Client: The target is a helix-turn-helix domain-containing protein: MARALPDRYLTPTDLADLLGVPLETIYQWRRKDTGPRGFRVGRHLRFDPEDVRVWVASLMYKEAA

The starting antibody Fv is: VH: QVQLVQSGAEVKKPGSSVKVSCKASGGRFSYNVYHWVRQAPGQGLEYLGYILLSKGQINYNEKFKGRVTITADKSTSTAYMELSSLRSEDTAVYYCARESGEIIGSPMAYWGQGTMVTVSS VL: DVVMTQSPLSLPVTLGQPASISCRSSQSIPDNPLRSSLYWFQQRPGQSPRRLIYKISNRSSGVPDRFSGSGSGTDFTLKISRVEAEDVGVYYCMQRRGGSFTFGQGTKLEIK

A model of the two together, with the target as the first chain:
Amino acid sequence: MARALPDRYLTPTDLADLLGVPLETIYQWRRKDTGPRGFRVGRHLRFDPEDVRVWVASLMYKEAA
Amino acid sequence: QVQLVQSGAEVKKPGSSVKVSCKASGGRFSYNVYHWVRQAPGQGLEYLGYILLSKGQINYNEKFKGRVTITADKSTSTAYMELSSLRSEDTAVYYCARESGEIIGSPMAYWGQGTMVTVSS
Amino acid sequence: DVVMTQSPLSLPVTLGQPASISCRSSQSIPDNPLRSSLYWFQQRPGQSPRRLIYKISNRSSGVPDRFSGSGSGTDFTLKISRVEAEDVGVYYCMQRRGGSFTFGQGTKLEIK
Repeated sequence: MARALPDRYLTPTDLADLLGVPLETIYQWRRKDTGPRGFRVGRHLRFDPEDVRVWVASLMYKEAA
Repeated sequence: QVQLVQSGAEVKKPGSSVKVSCKASGGRFSYNVYHWVRQAPGQGLEYLGYILLSKGQINYNEKFKGRVTITADKSTSTAYMELSSLRSEDTAVYYCARESGEIIGSPMAYWGQGTMVTVSS
Repeated sequence: DVVMTQSPLSLPVTLGQPASISCRSSQSIPDNPLRSSLYWFQQRPGQSPRRLIYKISNRSSGVPDRFSGSGSGTDFTLKISRVEAEDVGVYYCMQRRGGSFTFGQGTKLEIK
């Protein structure tokens, strides 16, 4: 029997589409060490949807900081 | 599915403190925003503050700054609200509420049953 | 800070007729959903509040389509196209500006 795989991690293109920003904005965040946490599988950058949700929530509510 | 179960009713004297608990089930506790709202008898809703535990991000309504403390314990999946220096005006039902985990920025999608706190001599 | 003013505070409605509840903000709510937004809640007698509308016009799961939200700037409206008996309760608007949240005073909807 096949094992269930985890939910799909987002590519930089997926994240850009999800957030409605240009792809270069995603790479700018990586260079500046800002934005949602990501990780690499080999040379490929990936994002866990849960880290993205937490980052967006923190950004939306940050005004009080 | 998502449930927020709050601690039972409390009767407190003026000048004391109360700590209300909100135990969450369903979803990941640390990856959500937990809000606190109160309602005095016959009155409207009043916002107290929130916690986003995974980011260590907390904010309070300025009206209650210095009297309210919001904390959480991820080992028990429980959020807490503590209100100090209680006055009779603090008599209210206290609610916890949680953001939807499916929709980004969707506050207060799920509500606890409320906790009546009565402050009397 | 921001004050949310609802009108009317009491709304007697004939069953089957439309209802409209106004919510006015003391400061403009910018047209930037990341920074700010407007929400509506229903509290039936003896129950906890229930969210009806998020981000001005989006219905929460399980909310009938007779409920609709609209508005911009300082003026927002909740409409019920045909009031039903189960709609009795108190309705609250709430604004979010960053991490700051403010409720209106509430509007009590009754069947006359």

Consultant: Every structure and binding outcome here comes from computational prediction, and none is measured.

Client: What does L:L34M do?

Consultant: Predicted binding stays about the same. H: and L: mark the heavy and light chains, each numbered sequentially, and target residues have no prefix. In CDR-L1, L:Leu34 rests against Met60, while the longer methionine also reaches Val56 and Leu59. That wider hydrophobic contact brings no clear gain, so the start remains the running best.

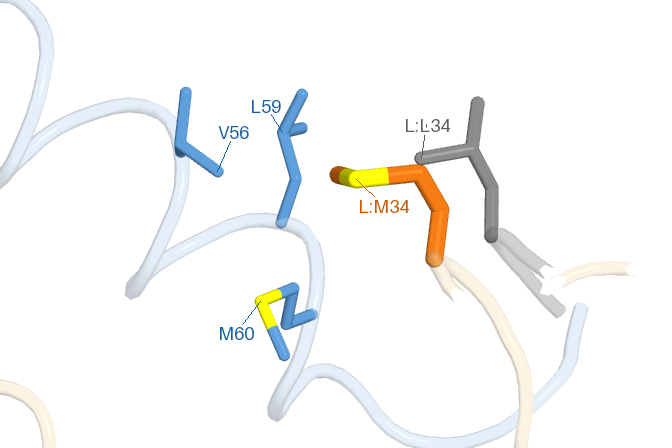
L:L34M beside Val56, Leu59 and Met60, with the old side chain gray, the new one orange and target residues blue. Only one of the repeated predictions is pictured each time, with dashes for its possible hydrogen bonds; a bond that most other predictions lack is treated as absent in the text.

Client: What about H:Y50D in CDR-H2?

Consultant: It is expected neither to help nor to hurt, and is not kept. H:Tyr50 lies against Tyr61 and hydrogen-bonds to its backbone, whereas the short aspartate hardly reaches it. The backbone bond between L:Gly99 and Tyr61 also disappears, so these bonds seem dispensable here.

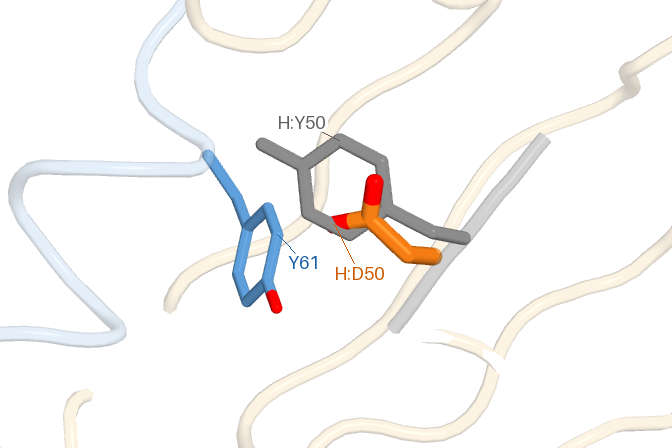
H:Y50D next to the target's Tyr61.

Client: And L:R96W in CDR-L3?

Consultant: The prediction is level, so arginine stays. L:Arg96 contacts Met60 and Tyr61 and hydrogen-bonds to the Met60 backbone; tryptophan only leans on Met60. The binder shifts, gaining contacts with Leu5 and Arg53 while losing some with Glu50 and Ser58, which may balance out.

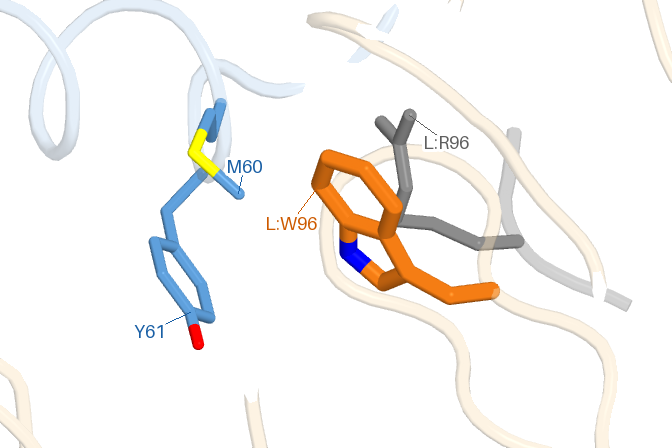
L:R96W with the target's Met60 and Tyr61.

Client: How does H:V33W + H:Q57Y + L:F101Y fare?

Consultant: It is a far poorer predicted binder. In the running best, H:Val33 and L:Phe101 both touch Tyr61, and H:Gln57 hydrogen-bonds to the Ser58 backbone. The variant cannot be placed reliably on the target. Larger rings may crowd Tyr61, but no single replacement can be blamed.

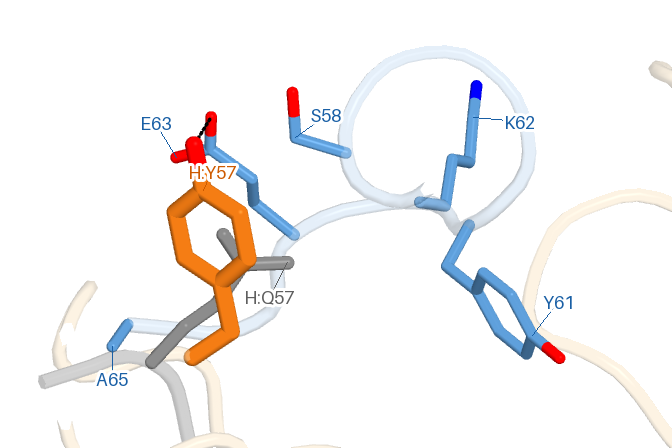
H:Q57Y near Ser58, Tyr61, Lys62 and Glu63.

Client: What happens with L:F101L alone?

Consultant: It is predicted to strengthen binding and becomes the running best. Leucine in this CDR-L3 position still contacts Tyr61. Elsewhere, H:His35 gains a hydrogen bond to Tyr61 and H:Ile104 a backbone bond with Arg3, though L:Leu34 leaves Met60. A smaller hydrophobic side chain plausibly lets the target's ring settle better between the chains.

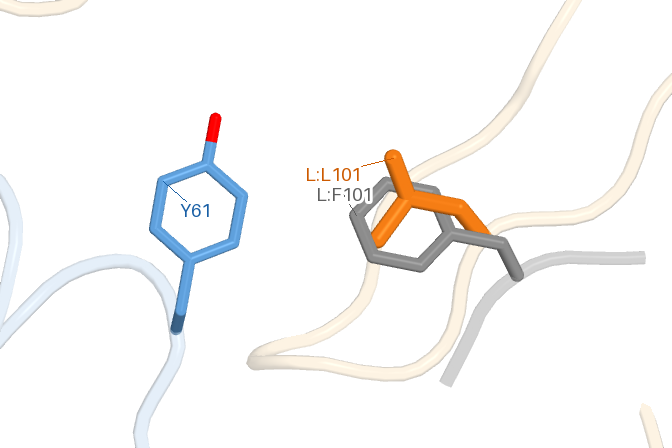
L:F101L beside the target's Tyr61.

Client: Does H:E102M in CDR-H3 matter?

Consultant: It makes little predicted difference and is set aside. Glutamate and methionine both bond to Leu5 through the main chain, which needs no particular side chain. H:Ile103 gains contact with Ala4, while H:Ile104 loses its bond with Arg3.

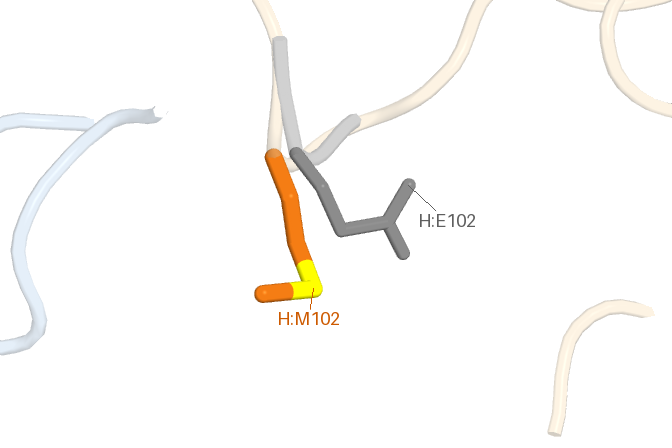
H:E102M, with no target residue close enough to draw.

Client: What of H:L52H + H:K55W + L:R35Y?

Consultant: The modelled interface deteriorates sharply, leaving no trustworthy arrangement. Beforehand, H:Leu52 covers Val54, Ala57 and Ser58 on a target helix, H:Lys55 lies along Val54 and Ser58, and L:Arg35 hydrogen-bonds to the Leu59 backbone. Rigid rings may fit poorly in one or more of these places, but their effects cannot be separated.

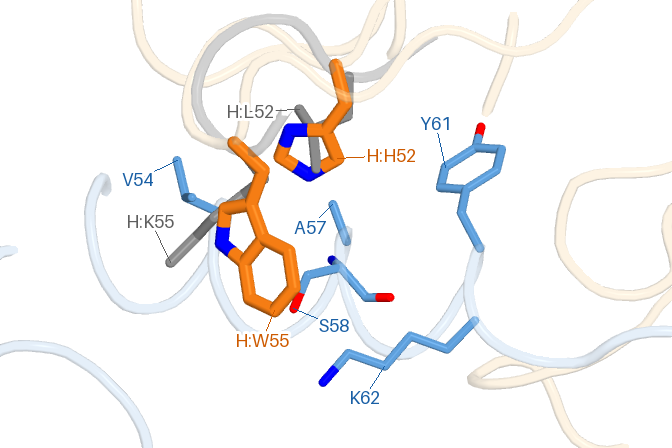
H:L52H + H:K55W near Val54, Ala57 and Ser58.

Client: And H:P107V + L:R96F + L:G99F?

Consultant: That combination is expected to hurt. H:Val107, like the proline, only grazes Met60 and Tyr61. L:Phe96 stays against both but cannot donate arginine's hydrogen bond. L:Phe99 meets Lys62 and Ala64 in place of glycine's backbone bond with Tyr61. The binder shifts, and H:Tyr31 loses its hold on Glu50 and Asp51. The added nonpolar surface apparently fails to repay these losses.

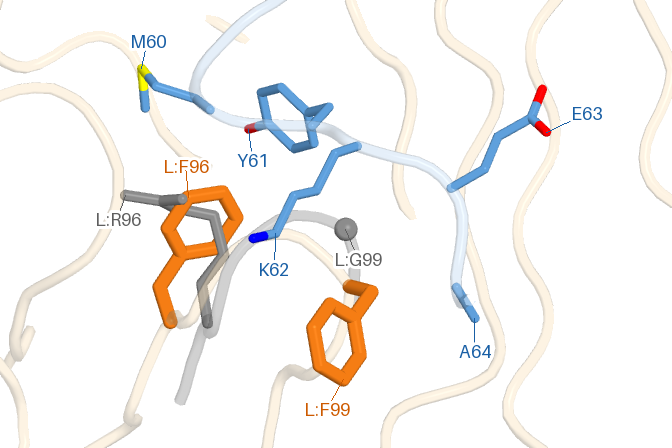
L:R96F + L:G99F along the target from Met60 to Ala64.

Client: How about H:N32D in CDR-H1?

Consultant: It is predicted to weaken binding. Asparagine's hydrogen bond to Arg53 becomes a salt bridge, which sounds attractive, but H:Tyr31 loses its bond to Asp51 and H:Leu52 leaves Val54. Perhaps the charge is costly to strip of water, or sits badly near the acidic Glu50 and Asp51.

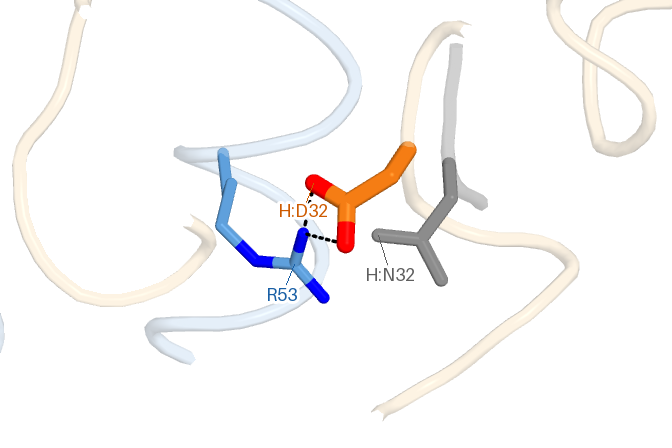
H:N32D with the target's Arg53.

Client: What comes of H:L52V + L:Y54S + L:G99E?

Consultant: The result is a poorer predicted binder. The shorter H:Val52 gives up leucine's coverage of the helix and merely brushes Ala57. In the framework, L:Ser54 lacks tyrosine's contact with Ala2. L:Glu99 lies along Tyr61, Lys62 and Glu63 without glycine's backbone bond, and the CDR-H1 side-chain bonds to Asp51 and Arg53 vanish. Any of these losses could contribute.

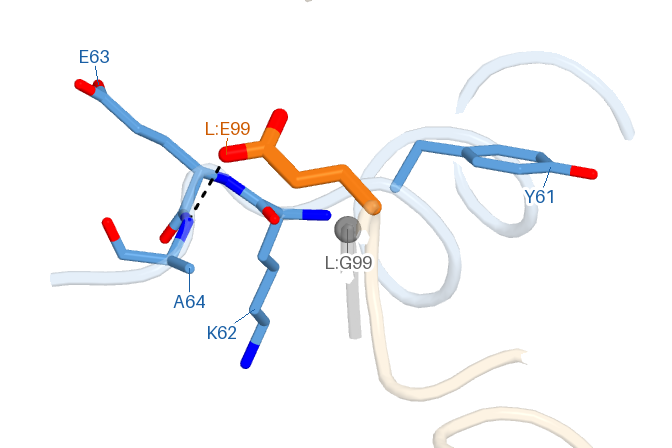
L:G99E beside Tyr61, Lys62, Glu63 and Ala64.

Client: And H:H35W + L:R35E + L:G99W?

Consultant: Predicted binding is much weaker, and the variant's position is too uncertain to describe. All the original residues make hydrogen bonds: H:His35 and L:Gly99 with Tyr61, and L:Arg35 with the Leu59 backbone. The tryptophans may overfill the space around Tyr61, and glutamate cannot replace arginine as a donor.

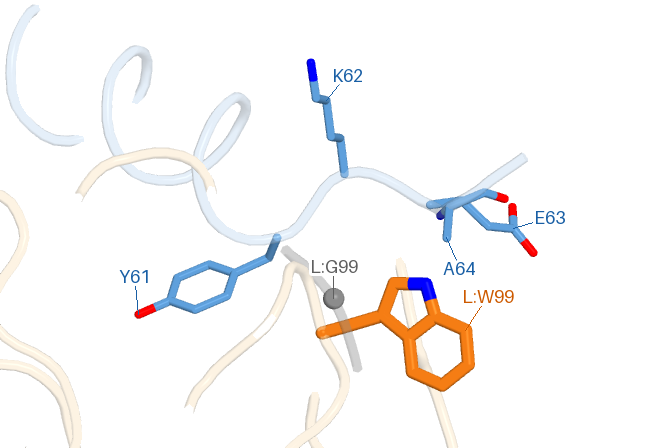
L:G99W with the target from Tyr61 to Ala64.

Client: Where does H:N32E + L:R96Y + L:G98Y land?

Consultant: It is expected to hurt badly, and no dependable complex emerges. It replaces the side chains that bond to Arg53 and the Met60 backbone, and adds a ring where L:Gly98 skims Met60, Tyr61 and Lys62. Lost bonds, crowding and reduced loop flexibility are all possible causes.

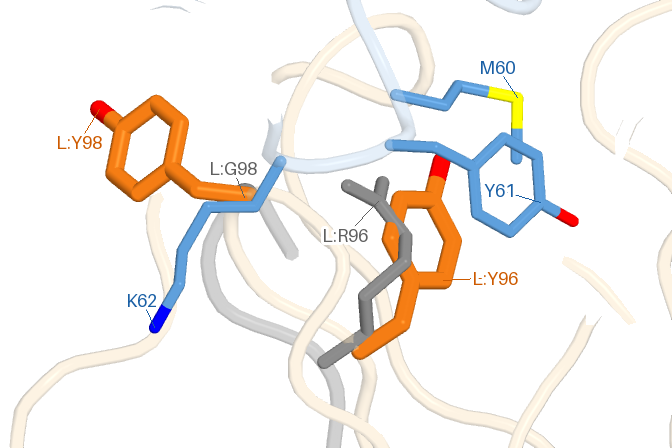
L:R96Y + L:G98Y near Met60, Tyr61 and Lys62.

Client: What does H:Y31W do?

Consultant: The modelled interface is about as good as before, so tyrosine stays. H:Tyr31 hydrogen-bonds to Arg37, Asp51 and, through its backbone, Arg53, and rests on Glu50 and Val54. Tryptophan has only a faint contact with Arg53. New contacts from H:Arg28 and H:Phe29 to Leu5, and from H:Phe29 to Arg53, may compensate.

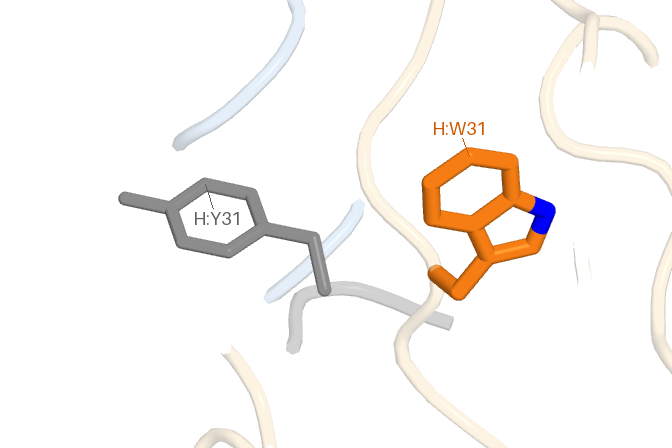
H:Y31W, with the old binder laid onto the new pose and no target residue near enough to draw.

Client: And H:I103D in CDR-H3?

Consultant: Predicted binding hardly moves, and the running best stands. Isoleucine only skirts Ala2, Arg3 and Ala4, and aspartate is similarly loose near Arg3, Ala4 and Arg53. H:Ile104 loses its backbone bond with Arg3. So lightly engaged a position can apparently tolerate a charge in this design.

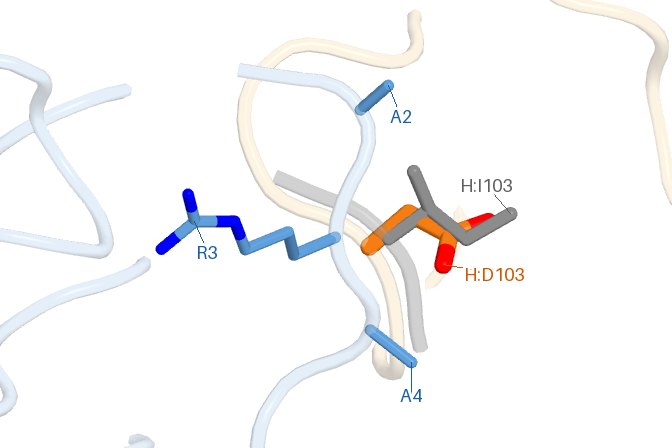
H:I103D beside Ala2, Arg3 and Ala4.

Client: How does H:K55Y in CDR-H2 turn out?

Consultant: It is a better predicted binder and becomes the running best. Tyrosine keeps lysine's contacts with Val54 and Ser58 and adds Trp55, so its broad ring probably suits this partly hydrophobic helix face. CDR-H3 also changes its grip: the backbone bonds with Arg3 and Leu5 go, while H:Ile103 now presses against Leu5 and Val52.

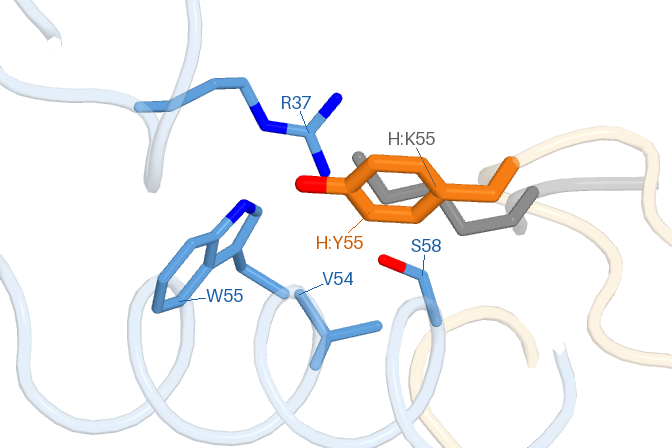
H:K55Y among Arg37, Val54, Trp55 and Ser58.

Client: What about H:E99D + L:L34I + L:L101I?

Consultant: The modelled interface improves, and all three pass into the running best. In CDR-H3, H:Glu99 forms a salt bridge with Arg53, whereas the shorter aspartate touches Tyr61 and hydrogen-bonds to it. L:Ile34 spreads over Val56, Leu59 and Met60, where leucine meets only Leu59. L:Ile101 stays against Tyr61, and H:Tyr50 loses its bond to that residue's backbone. A closer fit around Met60 and Tyr61 is a plausible reason, but the credit belongs to the set.

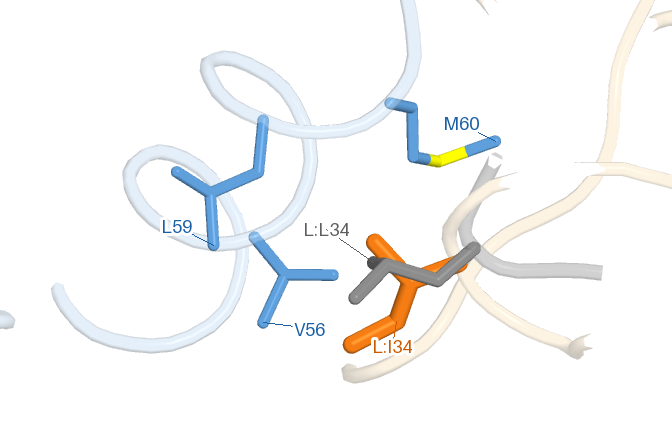
L:L34I with Val56, Leu59 and Met60.

Client: What is the outcome of H:G101Y + H:E102Y + L:I34Y?

Consultant: Together they are predicted to weaken binding. Both original heavy-chain residues scarcely reach Arg53; H:Tyr101 now engages Glu50 and Arg53, and H:Tyr102 makes a backbone bond with Leu5. However, L:Tyr34 retains only Val56, H:Ile103 leaves Leu18, and L:Ile101 leaves Tyr61. The lost hydrophobic contacts may outweigh the new bonds.

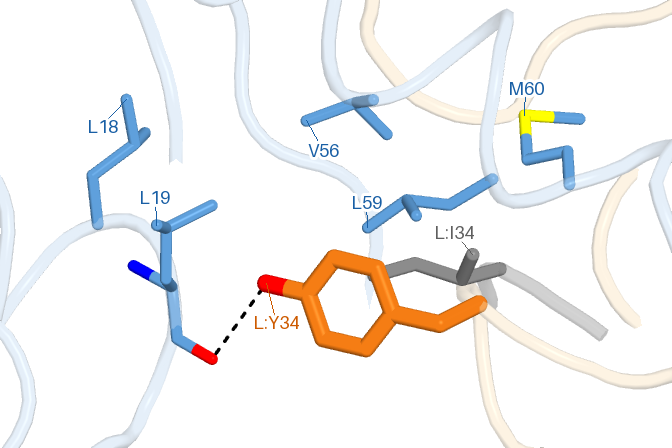
L:I34Y near Leu18, Leu19, Val56, Leu59 and Met60.

Client: And the trial with H:Y31E + H:D99T + H:P107L?

Consultant: It gives a far poorer predicted binder. H:Glu31 keeps the backbone bond to Arg53 and the contact with Val54, but loses Glu50 and Asp51, which may repel it. H:Thr99 lacks aspartate's bond to Tyr61. H:Leu107 meets Tyr61 more firmly than proline does, while L:Ile101 loses touch with it. Both the acidic patch and the Tyr61 site are disturbed, and their shares of the decline are unknown.

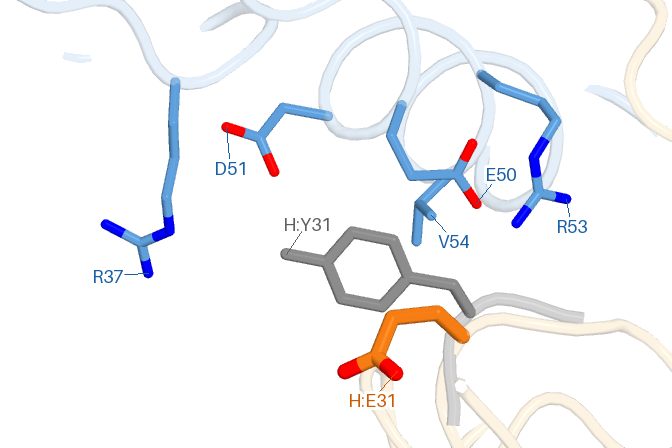
H:Y31E among Arg37, Glu50, Asp51, Arg53 and Val54.

Client: Which design ranks highest overall?

Consultant: The one carrying H:K55Y + H:E99D + L:L34I + L:F101I, a far better predicted binder than the start. Its sequence is: VH: QVQLVQSGAEVKKPGSSVKVSCKASGGRFSYNVYHWVRQAPGQGLEYLGYILLSYGQINYNEKFKGRVTITADKSTSTAYMELSSLRSEDTAVYYCARDSGEIIGSPMAYWGQGTMVTVSS VL: DVVMTQSPLSLPVTLGQPASISCRSSQSIPDNPIRSSLYWFQQRPGQSPRRLIYKISNRSSGVPDRFSGSGSGTDFTLKISRVEAEDVGVYYCMQRRGGSITFGQGTKLEIK

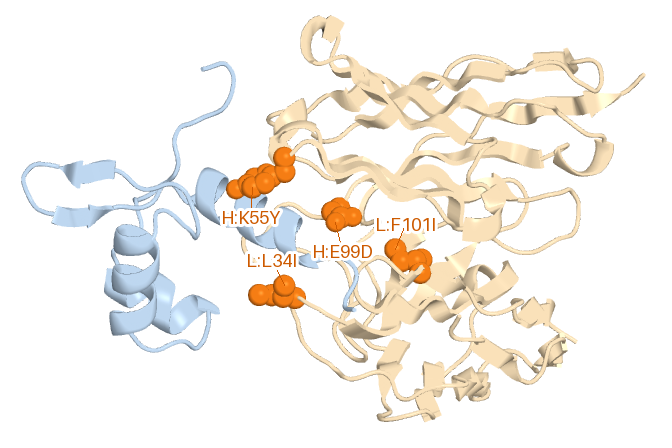
The whole final complex, with the target pale blue, the binder pale orange and side chains that differ from the start as orange spheres.

Client: What does this target want from a binder?

Consultant: The predictions favor a snug site for Tyr61, lined by H:Val33, H:His35, H:Tyr50 and a medium aliphatic side chain such as L:Ile101. H:Asp99 supplies a hydrogen bond there, and L:Gly99 pairs with the target backbone.

Along the preceding helix, they favor hydrophobic cover: H:Leu52 and aromatic H:Tyr55 around Val54 and Ser58, H:Ile103 at Val52, H:Ile104 at Val56, and L:Ile34 across Val56, Leu59 and Met60. Neutral H:Tyr31 and H:Asn32 suit the charged patch of Glu50, Asp51 and Arg53. H:Gln57, L:Arg35 and L:Arg96 bond to the target backbone, although the last can give way to tryptophan without predicted loss.

They argue against acidic replacements at H:Tyr31 or H:Asn32, replacing L:Gly99, and adding several large rings at once. Of those warnings, only H:N32D rests on a single replacement; the others are inferred from combinations.